# Editing a nanobody against a bacterial DapH/DapD/GlmU-related protein

The target was a bacterial DapH/DapD/GlmU-related protein, possibly a single domain of it: KEVFIKRPFWAHVHISVMSSVSIGDNVLMASHIYIADNSHGFYGGGAQSSPDIPPIKRDYKIAPISIGNNVWIGEGVVIMPGVIIGDGSVIGANSTVTKSIPPNSIAVGQPAKVIKLFDRESQQWIMN

The starting nanobody, numbered sequentially rather than by an antibody scheme, was: EVQLVESGGGLVQAGGSLRLSCVASGIIDEELNVAWYRQPPGNERDWVATIPGKLKSYADSVKGRFTVSRDNAKNTLYLQMNSLEPEDTATYYCWDFDDNIWGQGTLVTVSS

A model of the two together, with the target as the first chain:
Amino acid sequence: KEVFIKRPFWAHVHISVMSSVSIGDNVLMASHIYIADNSHGFYGGGAQSSPDIPPIKRDYKIAPISIGNNVWIGEGVVIMPGVIIGDGSVIGANSTVTKSIPPNSIAVGQPAKVIKLFDRESQQWIMN
Amino acid sequence: EVQLVESGGGLVQAGGSLRLSCVASGIIDEELNVAWYRQPPGNERDWVATIPGKLKSYADSVKGRFTVSRDNAKNTLYLQMNSLEPEDTATYYCWDFDDNIWGQGTLVTVSS
């Protein structure tokens, strides 16, 4: 009986890359996951895209994605450009990860928020 | 745009203590959520500690010796480092993981 680590394509994982997406060791991904380091337009921060310009013609936002070691990514998760997911973290099912997640954390929601941190002294995941 | 500046690094003998600061400036709309990392000479950055909200998480190598804290009135995060060992020698960085902004780093050298 084989122990199988899910691969992006075989598990209905869509990875769209214009710069880079790196995935560390021992990452487990469920199904229906979308990871993209690119998107059409800028809608925050400095110079932003006009709603009068068709989306296909707006400048691309491109920012590398990094997924660390021992990360567990639940079903239906979306990971947006520029996100860094730290080692040992868990992303709950159907979460939209728009901001980076520190190591040894559990994040859930749309948008995803850290709800638990791993406490080394007690060896328990504790509520944030 | 948020900017982060680390300070408080320096040369200290083994067994000593230092307190690092990470001061945030610029447009700060929400409470800062920060992780501390360190990069030993010639090595990659290693995670040290995280403080999102009220909870704290530490790497095995520093637990019991390092403590993170925050002063929201000053937009400042602290890393209190006690019982320092030569292996703690590194450039220490703070990382605003919400905005994906890193500071420039502060060097800590721990002599034997």
């Amino acid at each position: 009986k084989e122990v199988f680590i899910k691969r992006p394509f075989w598990a209905h994982v869509h990875i769209s890359v214009m710069s880079s997406v790196s995935i560390g060791d021992n990452v487990l991904m469920a199904s229906h996951i979308y990871i993209a380091d690119n998107s059409h337009g800028f809608y925050g921060g400095g110079a932003q895209s006009s709603p009068d310009i068709p989306p296909i013609k707006r400048d691309y936002k491109i920012a590398p994605i990094s997924i660390g070691n021992n990360v567990w990514i639940g079903e239906g998760v979306v990971i947006m450009p520029g996100v860094i997911i730290g080692d040992g973290s868990v992303i709950g099912a159907n979460s939209t990860v728009t901001k980076s997640i520190p190591p040894n954390s559990i994040a859930v929601g749309q948008p995803a928020k850290v709800i638990k941190l791993f406490d080394r002294e007690s060896q328990q995941w504790i509520m944030n | 745009e948020v900017q982060l500046v680390e300070s408080g690094g320096g040369l200290v003998q083994a067994g000593g203590s230092l307190r690092l600061s990470c001061v945030a400036s610029g447009i700060i709309d929400e409470e800062l959520n920060v992780a501390w990392y360190r990069q030993p000479p010639g090595n990659e950055r290693d995670w040290v500690a995280t403080i999102p909200g009220k909870l704290k998480s530490y790497a095995d190598s520093v637990k019991g010796r390092f403590t993170v804290s925050r002063d929201n009135a000053k937009n400042t995060l602290y890393l209190q480092m006690n019982s320092l060992e030569p292996e703690d020698t590194a450039t220490y960085y703070c990382w605003d993981f919400d905005d994906n902004i890193w500071g420039q780093g502060t060097l800590v050298t721990v002599s034997s």

Every structure and every effect on binding described here was predicted by computation, not measured.

## L55→D

The nanobody's L55, in CDR2, lay against the target's L117, I126, M127 and N128. Of the starting baseline and the L55→D variant, the better predicted binder was the baseline. The aspartate variant could not be placed on the target with confidence, probably because a charged group is costly to bury among such greasy side chains.

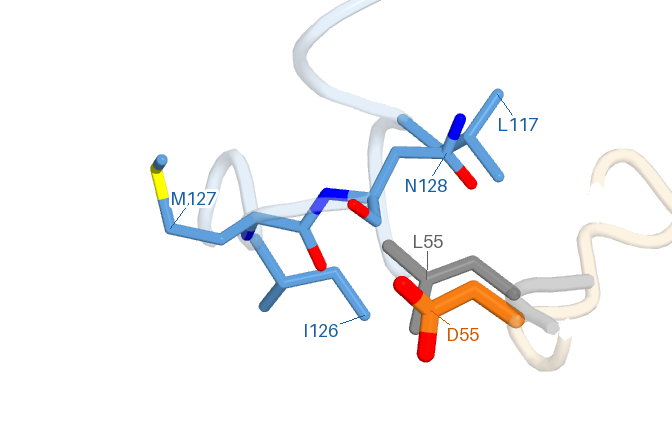
L55→D beside target L117, I126, M127 and N128, with the old side chain gray, the new one orange and target residues blue. The close-ups each come from a single predicted structure, whose polar contacts are dashed; the discussion ignores those that don't recur across predictions.

## W95→Y and F97→W

In CDR3, W95 rested on target I84 and S100, while F97 covered S100 and P102 and made a backbone-to-backbone hydrogen bond with S100. The double edit was predicted to lower affinity. No reliable pose emerged. Ring size and shape may matter here beyond aromatic character, though neither edit could be blamed individually.

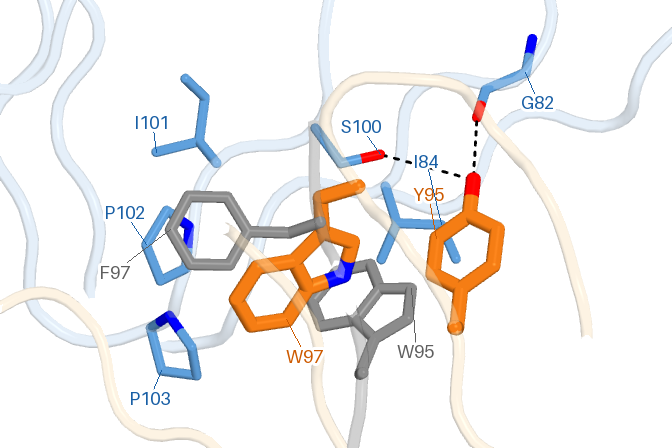
W95→Y and F97→W near target I84, S100, P102 and P103.

## P52→V

P52, in CDR2, touched target L117, and its backbone hydrogen-bonded to N128. Relative to the baseline, P52→V was expected to bind far better. Valine gave up that hydrogen bond but kept L117 and reached target V114 as well. A compact, branched side chain seemed to suit these two aliphatic strand residues, and releasing proline's backbone constraint may also have helped. This variant became the baseline.

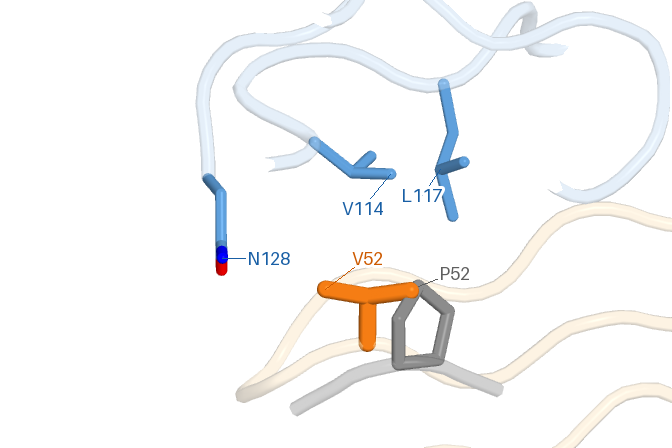
P52→V with target V114, L117 and N128.

## S57→L

S57, also in CDR2, sat against target L117 and hydrogen-bonded to the backbone of F118. For modelled binding, S57→L was strongly detrimental. The complex lost any well-defined arrangement. Leucine cannot make the side-chain hydrogen bond, and it probably needed more room than the site offered.

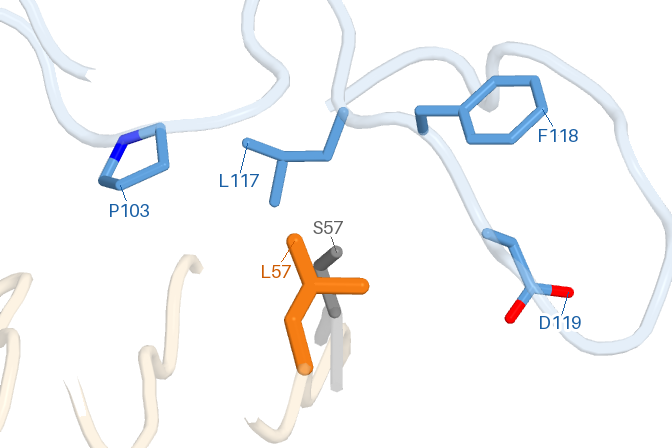
S57→L among target P103, L117, F118 and D119.

## K54→S

The CDR2 residue K54 only grazed target N128. With serine there, predicted affinity was neither raised nor lowered appreciably. S54 did form a hydrogen bond to N128, but such a bond at the rim may do little more than replace one to water. The baseline kept its lysine.

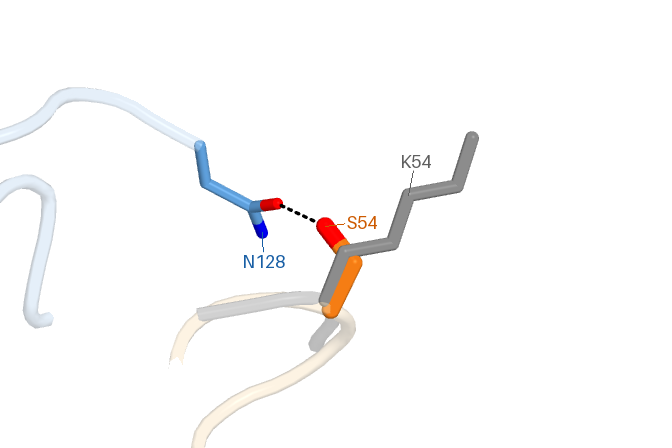
K54→S next to target N128.

## V52→S and N100→A

V52 contacted target V114 and L117, and the nanobody's N100, in CDR3, brushed target G82 and I84. Between this variant and the baseline, the prediction favored the baseline by a wide margin. The variant found no convincing pose. Losing valine's nonpolar contact was the likelier cause, given how little N100 touched, but the edits were not tested separately.

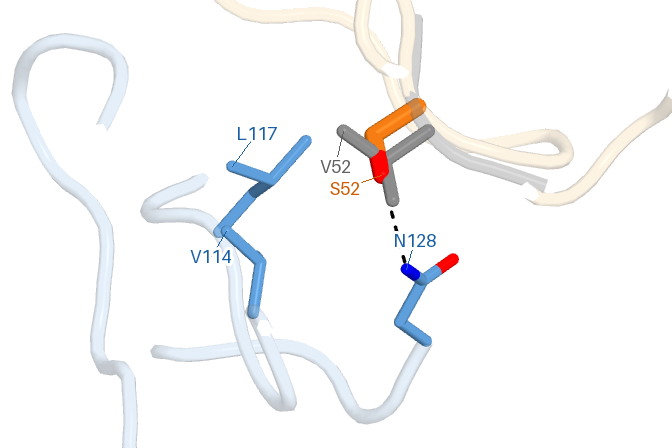
V52→S facing target V114, L117 and N128.

## T50→R

In the baseline, T50 of CDR2 was tucked against target P102 and L117. T50→R was computed to weaken binding greatly. Its placement on the target was uncertain, and I suspect a long, charged side chain could not fit between two nonpolar residues that a threonine already spanned.

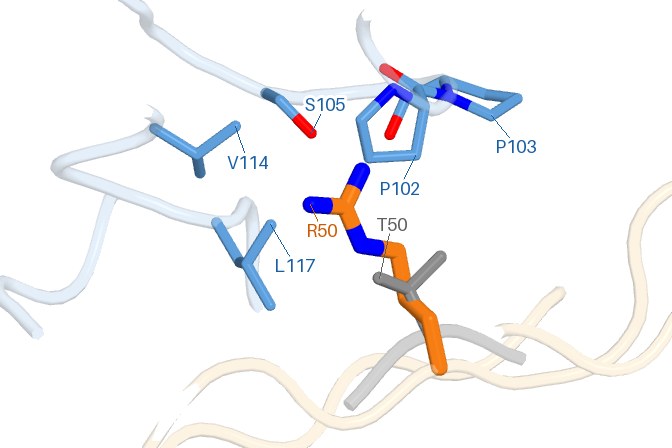
T50→R, laid onto the earlier design's pose, with target P102, P103, S105, V114 and L117.

## K54→S and D98→E

K54 still made only glancing contact with target N128, while D98, in CDR3, leaned on target K99. Compared with the baseline, the pair was predicted to bind better. S54 again hydrogen-bonded to N128, and E98 kept the contact with K99. Since K54→S alone had been neutral, the gain presumably came from D98→E or from the combination. The longer acid may sit more comfortably beside the lysine, but no salt bridge appeared, and the contacts did not explain the gain. Both edits were carried forward.

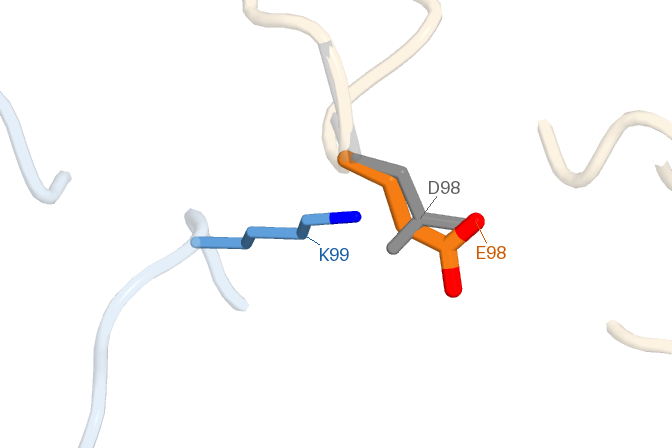
D98→E alongside target K99.

## L55→H and Y58→W

L55 now touched target K116 as well as L117, I126, M127 and N128, whereas Y58, in CDR2, skimmed target R120. Together the edits were strongly detrimental to predicted binding. H55 lay against M127 and N128 and hydrogen-bonded to their backbones, but it lost K116, L117 and I126, and the nanobody's V52 came away from V114. W58 remained marginal to R120. The new hydrogen bonds apparently could not repay the lost packing, although the tryptophan may have contributed to the drop.

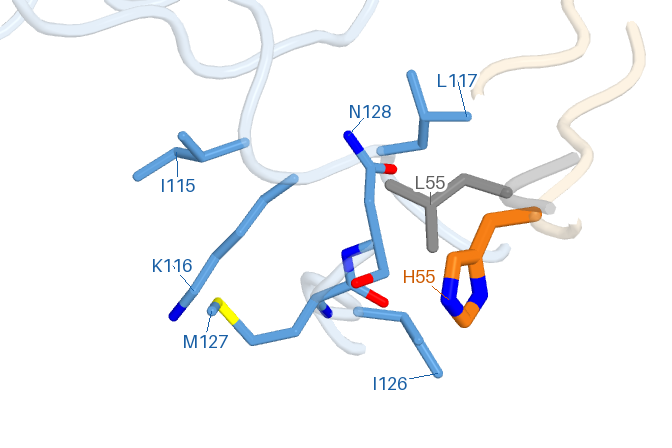
L55→H with target K116, L117, I126, M127 and N128.

## V52→L and Y58→L

V52 bridged target V114 and L117, and Y58 had its slight contact with target R120. These two leucines lowered the computed affinity sharply. L52 kept V114 but exchanged L117 for N128. L58 still hardly met R120, and the salt bridge from the nanobody's framework D60 to R120 disappeared. Leucine may be too long for position 52, or removing the tyrosine may have disturbed the region around D60; this variant could not distinguish the two.

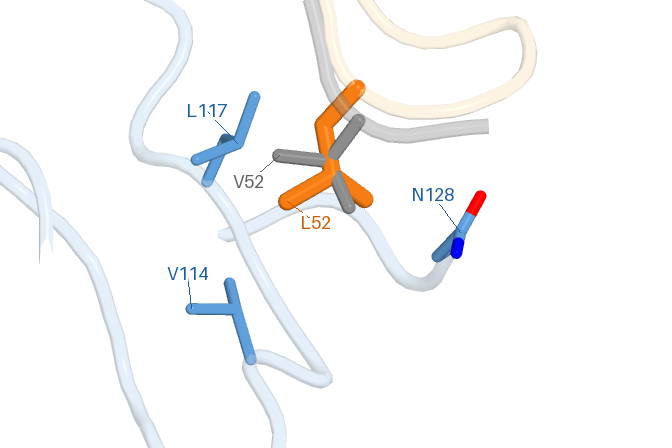
V52→L near target V114, L117 and N128.

## Y58→Q and E98→Y

Y58 sat at the fringe of target R120, and E98 lay along target K99. Neither this variant nor the baseline stood out as the better predicted binder. Q58 stayed peripheral, while Y98 kept K99, added target K113 and hydrogen-bonded to the backbone of V114. Those extra contacts may have offset the loss of a negative charge near the lysines, or a cost at position 58. The baseline was retained.

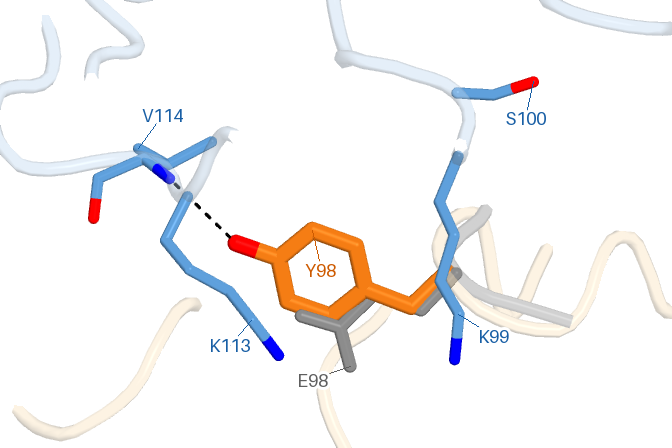
E98→Y with target K99, S100, K113 and V114.

## F97→L

F97 lay over target S100 and P102, its backbone bonded to that of S100. Replacing it with leucine was predicted to cost a great deal of affinity. No dependable pose remained. Leucine offers the same backbone groups, so the phenyl ring itself probably mattered, providing a flat face for the proline and perhaps holding the loop in position for the hydrogen bond.

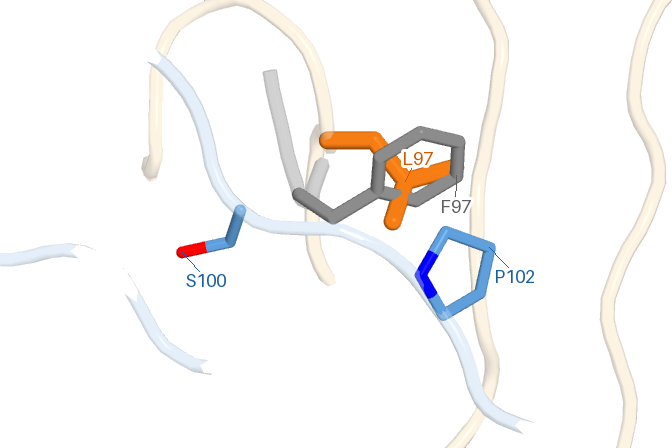
F97→L beside target S100 and P102.

## E30→S

E30, in CDR1, had no persistent contact with the target. Relative to the baseline, E30→S was expected to bind about the same. Serine made no steady contact either, as would be natural for a position outside the interface, and the edit was not kept.

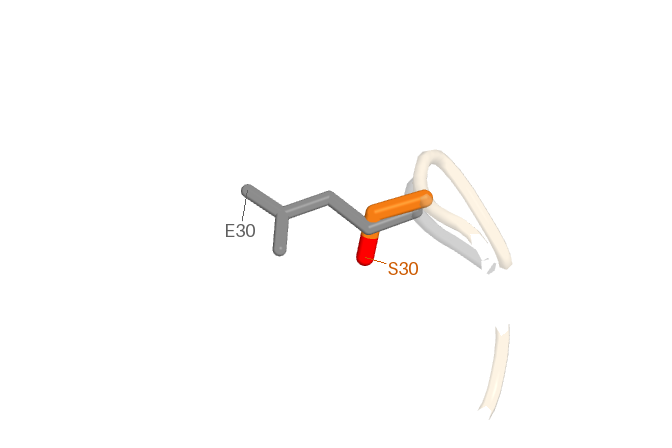
E30→S, with no target residue close enough to be drawn.

## L55→F

L55 spanned target K116, L117, I126, M127 and N128. For predicted binding, phenylalanine here was detrimental. F55 held on to I126, M127 and N128 but lost K116 and L117, and V52 again parted from target V114, as it had in the histidine variant. Hydrophobicity was evidently not enough: a rigid ring seemed to fit less well than branched leucine and to displace the neighboring part of CDR2.

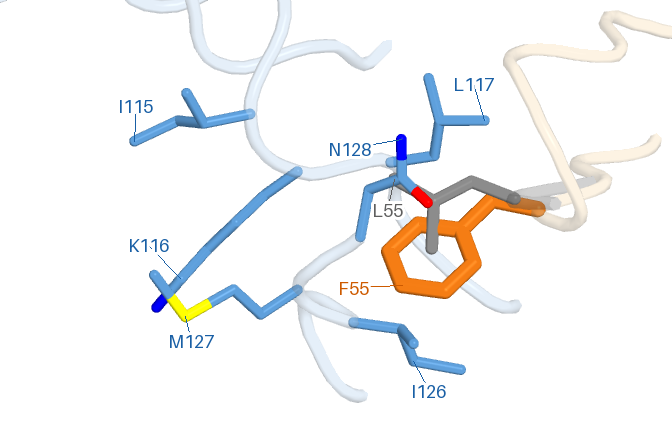
L55→F with target K116, L117, I126, M127 and N128.

## T50→I and V52→W

T50 touched target P102 and V52 touched V114, with both meeting L117. Enlarging the two together reduced the modelled affinity substantially. The variant did not settle into a trustworthy pose. Crowding around L117 was a plausible reason, especially from the tryptophan, but the effect of isoleucine alone remained unknown.

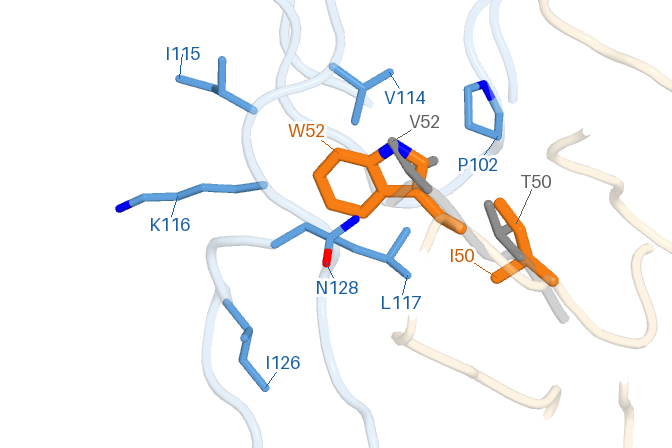
T50→I and V52→W near target P102, V114, L117 and N128.

## S57→Q

S57 contacted target L117 and hydrogen-bonded to the F118 backbone. Of the baseline and S57→Q, the baseline was much the stronger predicted binder. Glutamine kept both interactions and added a hydrogen bond to the backbone of target N104. Elsewhere, however, the nanobody's Y37 lost target P103 and its T50 lost L117. Taken with S57→L, this suggested a size limit, with the longer side chain propping the surfaces apart even when it could hydrogen-bond.

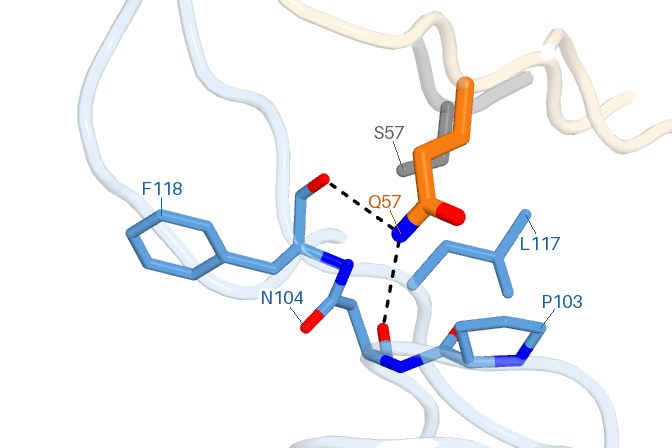
S57→Q among target P103, N104, L117 and F118.

## The final design

The best design carried P52→V, K54→S and D98→E. It was predicted to bind far better than the starting nanobody, although confidence in its modelled interface was only moderate.

Its sequence was: EVQLVESGGGLVQAGGSLRLSCVASGIIDEELNVAWYRQPPGNERDWVATIVGSLKSYADSVKGRFTVSRDNAKNTLYLQMNSLEPEDTATYYCWDFEDNIWGQGTLVTVSS

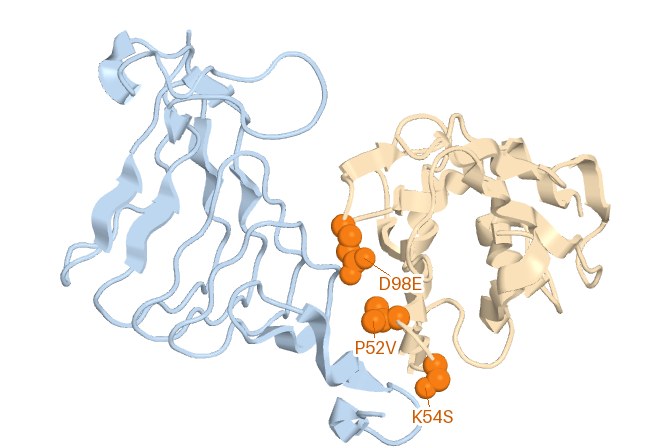
The whole final complex, with the target pale blue, the nanobody pale orange and the side chains that differ from the start as orange spheres.

## What this target wants from a binder

The predictions favored a close-fitting CDR2 around target L117, which was shared by the nanobody's T50, V52, L55 and S57. The preferred side chains were a compact threonine at 50, a valine at 52 to reach target V114, a leucine at 55 to cover K116, L117, I126 and M127, and a small serine at 57 to hydrogen-bond to the F118 backbone.

On the target loop from K99 to P103, the predictions favored phenylalanine at 97, with its backbone bond to S100, accompanied by W95 against I84 and S100. Framework Y37 and W47 rested on P103, while D60 and K63 met R120, D60 through a salt bridge; these four were never edited, so their importance was untested. The periphery looked more forgiving. Serine at 54 with glutamate at 98 gave a predicted gain, tyrosine at 98 was tolerated alongside glutamine at 58, and serine at 30 made little difference.

The predictions argued against charge at 50 or 55, rings at 55, longer side chains at 57 and leucine at 97. Every variant that replaced V52 also fared much worse, though each carried a second edit. Above all, they disfavored gaining a hydrogen bond at the expense of the nonpolar packing around target L117.